# Designing an antibody Fv against a TrmB family regulator

The target is a TrmB family transcriptional regulator from the DPANN group of archaea, possibly just one domain of it.

Target sequence: MSLNPYERAILSVLLNSRRSLTTGEIAERSRISWNTAEKYLKYLMERGWVKRSQWGSRYYWKAIVKHRY

The binder is an antibody Fv with a heavy and a light chain.

Starting sequence: VH: QVQLVQSGAEVKKPGASVKVSCKASGYTFTDYSIHWVRQAPGQGLEWMGTIFPLYDITNYAQKFQGRVSMTRDTSTSTVYMELSSLRYEDTAVYYCARLDPEDDDDDVYRKHKGLGYWGQGTLVTVSS VL: QSVLTQPASVSGSPGQSITISCTGTSSNIGADDYVSWYQQHPGKAPKLMIYEVSERASGVSSRFSGSKSGNTASLTISGLQAEDEADYYCFSKATGITQVFGGGTKLTVL

This is the structural model for those sequences.
Amino acid sequence: MSLNPYERAILSVLLNSRRSLTTGEIAERSRISWNTAEKYLKYLMERGWVKRSQWGSRYYWKAIVKHRY
Amino acid sequence: QVQLVQSGAEVKKPGASVKVSCKASGYTFTDYSIHWVRQAPGQGLEWMGTIFPLYDITNYAQKFQGRVSMTRDTSTSTVYMELSSLRYEDTAVYYCARLDPEDDDDDVYRKHKGLGYWGQGTLVTVSS
Amino acid sequence: QSVLTQPASVSGSPGQSITISCTGTSSNIGADDYVSWYQQHPGKAPKLMIYEVSERASGVSSRFSGSKSGNTASLTISGLQAEDEADYYCFSKATGITQVFGGGTKLTVL
């Protein structure tokens, strides 16, 4: 039981994207609220399964394909 | 040294299910997605879906949604494709293939090197 | 029928150049560089030739090149040889997260 349904939806969106996505884009494509997306993105980041980058005032998220580089 | 070795040919009746295995070796199994591609006799290649073994996350072509299930066993480095409610038009060679990502430093964009390694194929014949 | 359209067949003589087209839409071929090409000889698994529109896979002859203009990707084979006789498929994304092969092109070397 490593991923709940929200985390699975978020990772599926990210794994199928060729570019990093904002929290808002992830929320929209996952059909969940912005706050829910942010909450689970942070949990996924703590576990090393997504990374966050900052461009200007916005955070962008990307799934990690190879866990240890 | 990268190898994808598939299970042997199968003969099935309409309405049955088939489960094809693809055993990976020569690389870190969880680092790469595995795609399934089939080819009916005399026909072109047809993408069926993908599995990301690290996450156990799958994406299926809409045509197969509801009939296909892709799973993995990380302890044996094996992926499985199960196709249910078989019809005679499901007669095909089924391939597994590994997608090789191109690792670049761009935090915004990810490139892929395509389906670089293929299994030998598994013939599934559906006949009454 | 595939959303990526290829000619059913092309032919050429040894030493000539030929081009195989793959036409999609602004949602796939025209959207980004996720385009690859596969060669398949009878009875064998496909072999990756070109990825990211124009990058040759390891060990692939420089006689093979790829390009794209608008919604059409192209595979060009120069110095045609008998061994190039095979089926060729383009591959890209389709609508949404679906991925798709073109219908395939049979190359005959005469």

The site spans a helical stretch of the target (R8 to N16), the following loop (S17 to S20), and strand and loop residues including W49, W55 and K62 to H67. Numbering is sequential along each chain, and binder residues are marked heavy or light.

All structures and binding effects here are computed, not measured. Each trial makes one replacement in the parent sequence, the best design so far, and is compared with it.

## Trial 1: heavy D107N

What follows from removing this CDR-H3 charge?

Prediction: Affinity is expected to stay about the same, so the parent sequence stands. Aspartate forms a salt bridge with target K51 and hydrogen bonds to S20 and S53. Asparagine gives these up, while its backbone takes over a bond to target K62 from heavy D106. The original contacts appear dispensable.

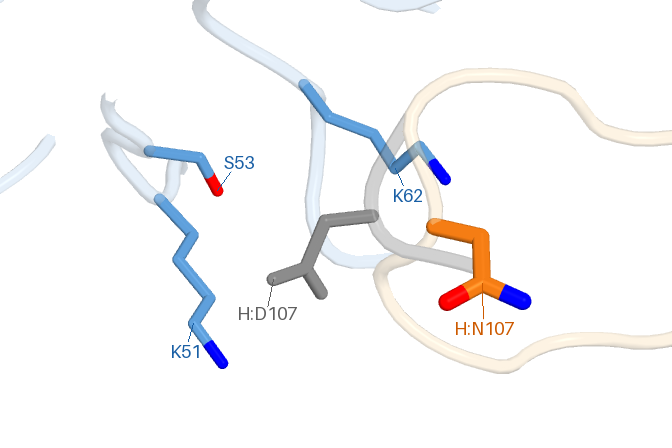
Heavy D107N with target K51, S53 and K62, showing the old side chain in gray, the new in orange and the target's residues in blue. Here and below, any dashes link polar atoms that lie close in one sampled model; the description keeps to bonds found in a majority of the models.

## Trial 2: heavy F52L

How does leucine compare with phenylalanine in CDR-H2?

Prediction: The replacement is predicted to weaken binding and is dropped. Phenylalanine rests against target L15, whereas the leucine variant cannot be placed reliably. Hydrophobicity alone may not substitute for the broad ring.

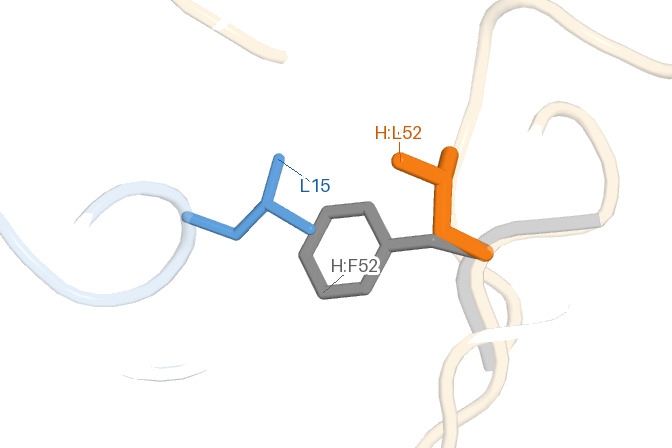
Heavy F52L with target L15.

## Trial 3: heavy F52S

What does serine do at the same position?

Prediction: This variant is expected to be a much weaker binder and is discarded. Its binding geometry is also uncertain, but a small polar side chain would plausibly cover target L15 even less well than leucine.

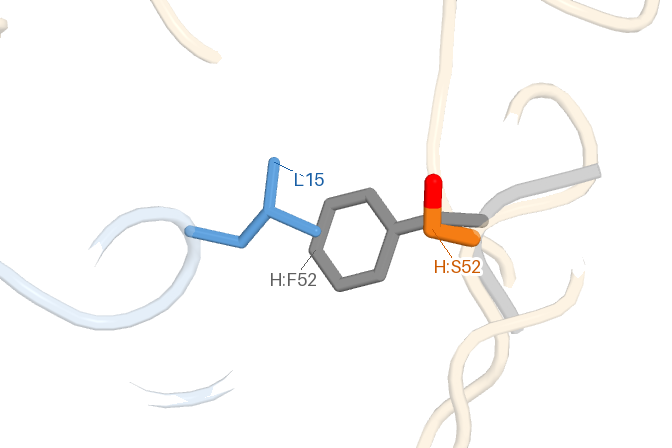
Heavy F52S with target L15.

## Trial 4: heavy D103A

What happens when this CDR-H3 aspartate becomes alanine?

Prediction: The variant is inferior by the score, so aspartate stays. Neither residue touches the target consistently, leaving the loss unexplained by contacts.

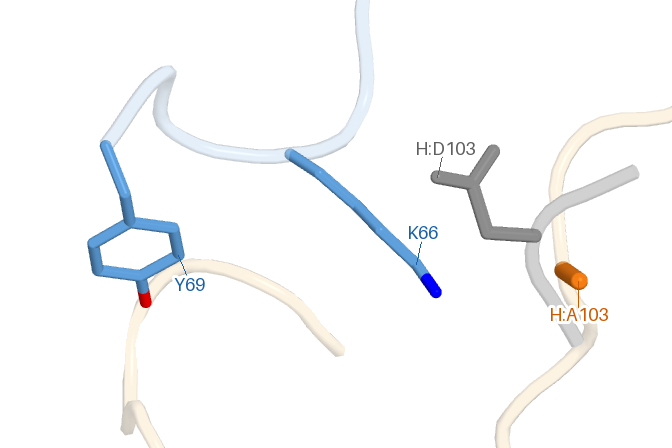
Heavy D103A with target K66 and Y69.

## Trial 5: heavy L54D

How does a negative charge fare here in CDR-H2?

Prediction: It is expected to reduce affinity and is not kept. Leucine only brushes target I64 and V65, and the aspartate variant has no dependable modelled position. A carboxylate may be costly beside these nonpolar residues.

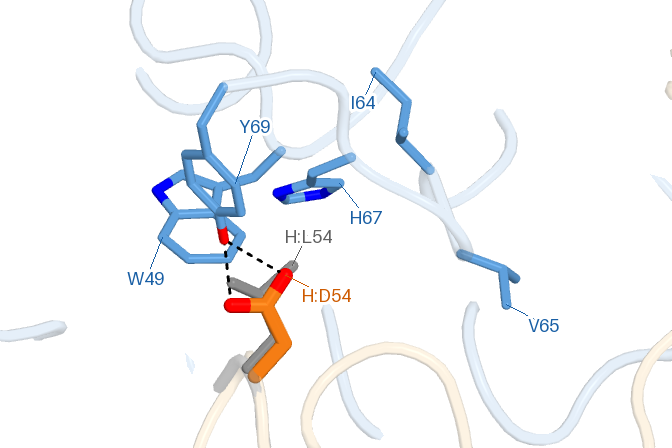
Heavy L54D with target W49, I64, V65, H67 and Y69.

## Trial 6: heavy Y32M

What is the effect of methionine in place of this CDR-H1 tyrosine?

Prediction: Binding is predicted to weaken greatly, and tyrosine remains. It both lies against target K66 and hydrogen-bonds to it. The variant's arrangement is unresolved, but methionine lacks the ring and hydroxyl that probably make this pairing work.

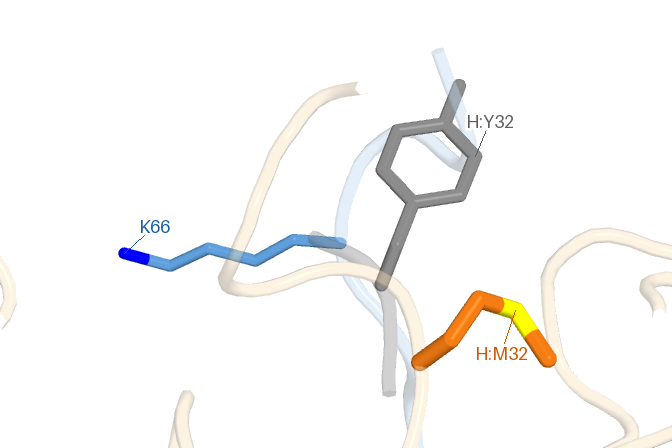
Heavy Y32M with target K66.

## Trial 7: heavy H112W

What comes of a larger ring at this CDR-H3 position?

Prediction: Tryptophan is expected to enhance affinity and enters the parent sequence. Histidine only grazes target R18, while tryptophan packs against both N16 and R18. Its broad face probably suits their flat amide and guanidinium groups.

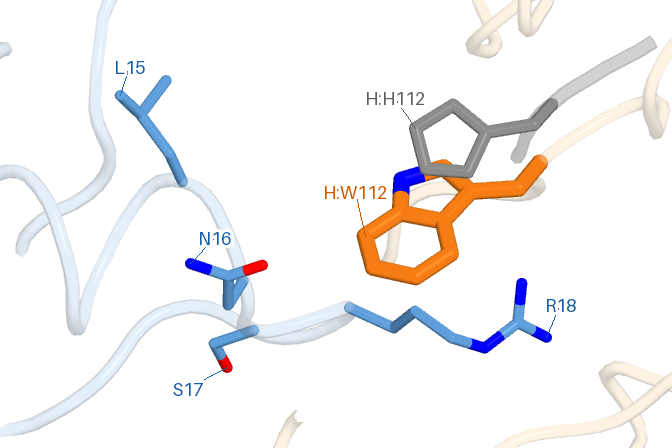
Heavy H112W with target L15, N16, S17 and R18.

## Trial 8: light E52G

What happens when this CDR-L2 side chain is removed?

Prediction: The variant is far inferior by the score and is set aside. Glutamate forms a salt bridge with target R18, and with glycine no trustworthy complex emerges. The lost charge pair is a likely cause, though added backbone flexibility may contribute.

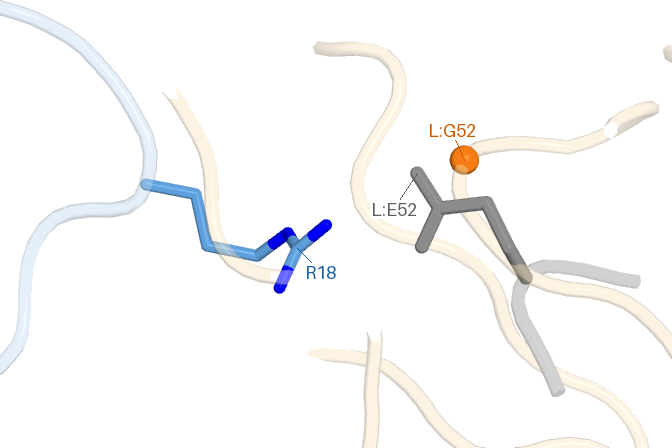
Light E52G with target R18.

## Trial 9: heavy P101Y

How does tyrosine compare with proline in CDR-H3?

Prediction: This design is expected to be a stronger binder and becomes the parent sequence. Proline scarcely reaches target K66, whereas tyrosine settles against V65. Longer reach may account for the gain, as may release from proline's backbone constraint.

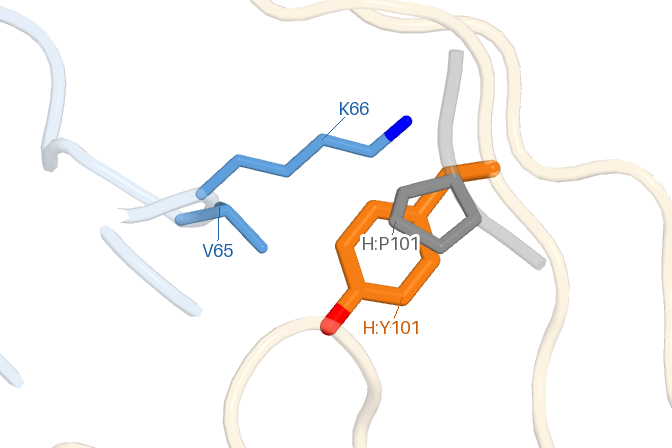
Heavy P101Y with target V65 and K66.

## Trial 10: light I97N

What does a polar side chain do here in CDR-L3?

Prediction: Expected affinity is essentially unchanged, and isoleucine stays. Both residues pack against target N16. Asparagine adds a hydrogen bond to S12, and heavy L54 gains contact with target V65. The new bond may merely repay the cost of displacing water.

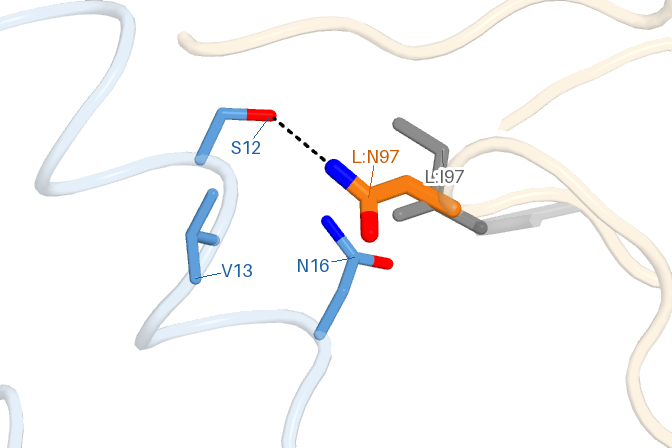
Light I97N with target S12, V13 and N16.

## Trial 11: light D32P

What follows from putting proline at this CDR-L1 position?

Prediction: It is predicted to weaken binding and is dropped. Aspartate's salt bridge with target R18 gives way to a backbone hydrogen bond, and heavy Y55 loses contact with target M1. As with light E52G, the result suggests that R18 favors acidic partners.

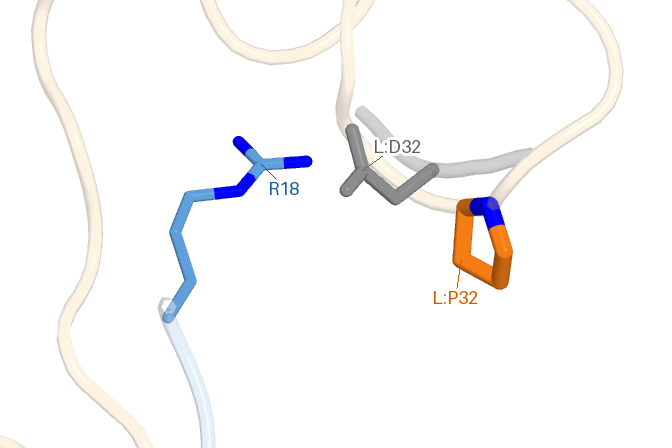
Light D32P with target R18.

## Trial 12: heavy K111Q

What happens when this CDR-H3 lysine becomes neutral?

Prediction: The variant is about level by the score, so the parent sequence stands. Either side chain only skims target R18, probably too lightly for charge to matter. Heavy L54 again picks up contact with target V65, without evident benefit.

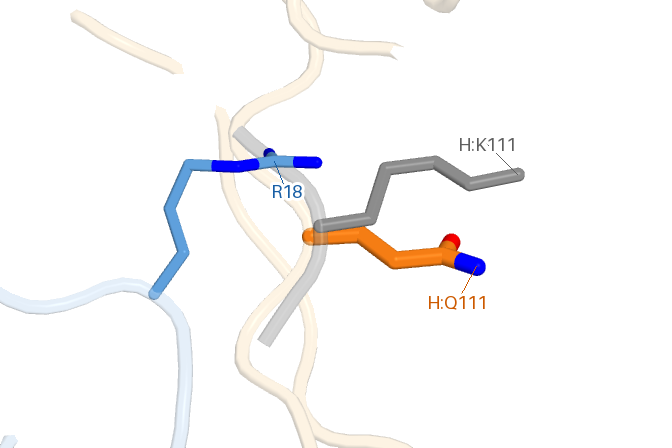
Heavy K111Q with target R18.

## Trial 13: heavy Y101R

How does arginine compare with the tyrosine introduced here?

Prediction: Binding is predicted to be similar, and tyrosine is retained. Arginine trades packing on target V65 for a hydrogen bond to the L15 backbone. Heavy I57 gains contact with target R8, while heavy Y55, D107 and R110 lose interactions with target M1, K51 and V65, respectively. A ring therefore seems optional at this position.

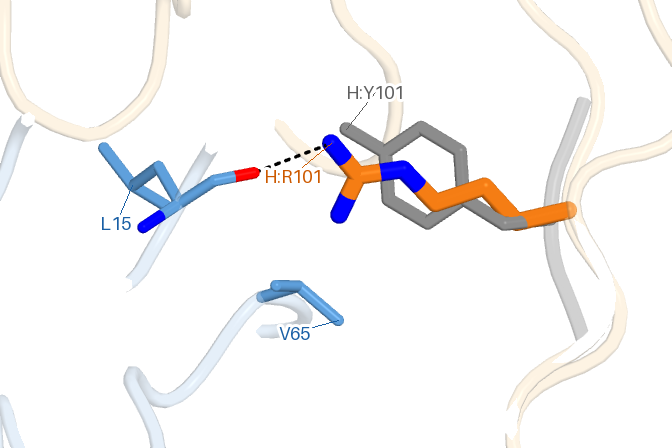
Heavy Y101R with target L15 and V65.

## Trial 14: heavy L54F

What does an aromatic ring do at this CDR-H2 position?

Prediction: The design is superior by the score and becomes the parent sequence. Leucine makes only glancing contact with target M1, I64 and V65. Phenylalanine packs against M1, W49 and H67, and neighboring heavy Y55 gains packing and a hydrogen bond with H67. Together with L54D, this suggests a patch suited to nonpolar bulk.

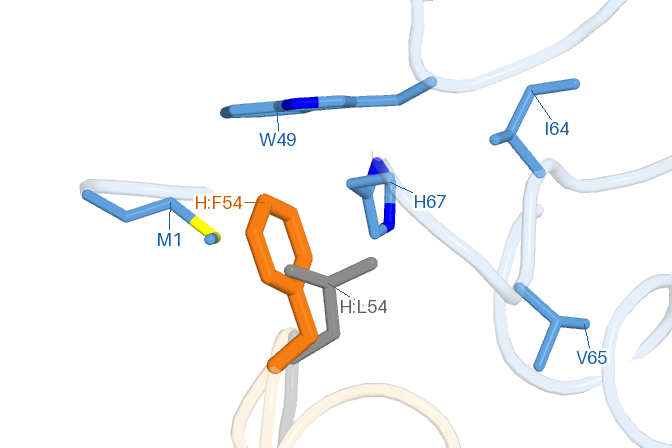
Heavy L54F with target M1, W49, I64, V65 and H67.

## Trial 15: light I97N

How does this replacement fare with heavy F54 present?

Prediction: Once more, little change in affinity is expected, and isoleucine remains. Asparagine again preserves the packing on target N16 and adds a hydrogen bond to S12, with no clear advantage.

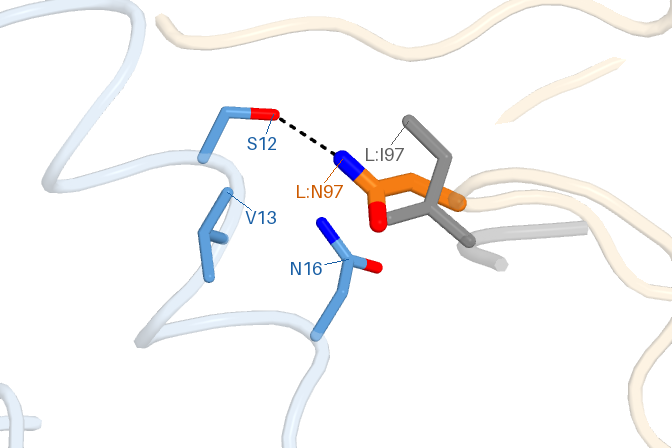
Light I97N with target S12, V13 and N16.

## The final design

The best design carries heavy H112W, P101Y and L54F. It is expected to be a much stronger binder than the start, and its interface is modelled with confidence.

Final sequence: VH: QVQLVQSGAEVKKPGASVKVSCKASGYTFTDYSIHWVRQAPGQGLEWMGTIFPFYDITNYAQKFQGRVSMTRDTSTSTVYMELSSLRYEDTAVYYCARLDYEDDDDDVYRKWKGLGYWGQGTLVTVSS VL: QSVLTQPASVSGSPGQSITISCTGTSSNIGADDYVSWYQQHPGKAPKLMIYEVSERASGVSSRFSGSKSGNTASLTISGLQAEDEADYYCFSKATGITQVFGGGTKLTVL

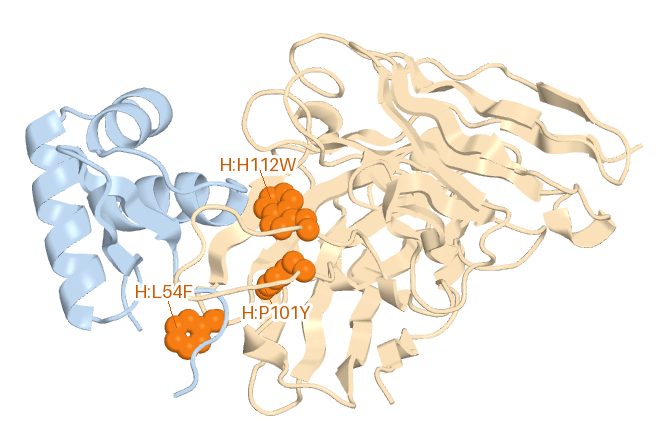
The whole final complex, with the target pale blue, the binder pale orange and side chains that differ from the start as orange spheres.

## What this target wants

The predictions favor aromatic side chains at heavy F52 against target L15, heavy F54 against M1 and W49, and heavy Y32 against K66. Target R18 is best served by the acids light D32 and E52, together with the large ring of heavy W112. At heavy 101, tyrosine and arginine do about equally well.

Heavy Y55 and I57 also cover the target helix, and heavy V108 and R110 pair backbone to backbone with target S20 and R18, though these positions are untested. Heavy 107, heavy 111 and light 97 tolerate the neutral amides tried.

The predictions argue against shrinking heavy F52, replacing heavy Y32 with methionine, placing an acid at heavy 54, or removing either acid beside target R18. They also favor keeping heavy D103, for reasons its contacts leave unclear.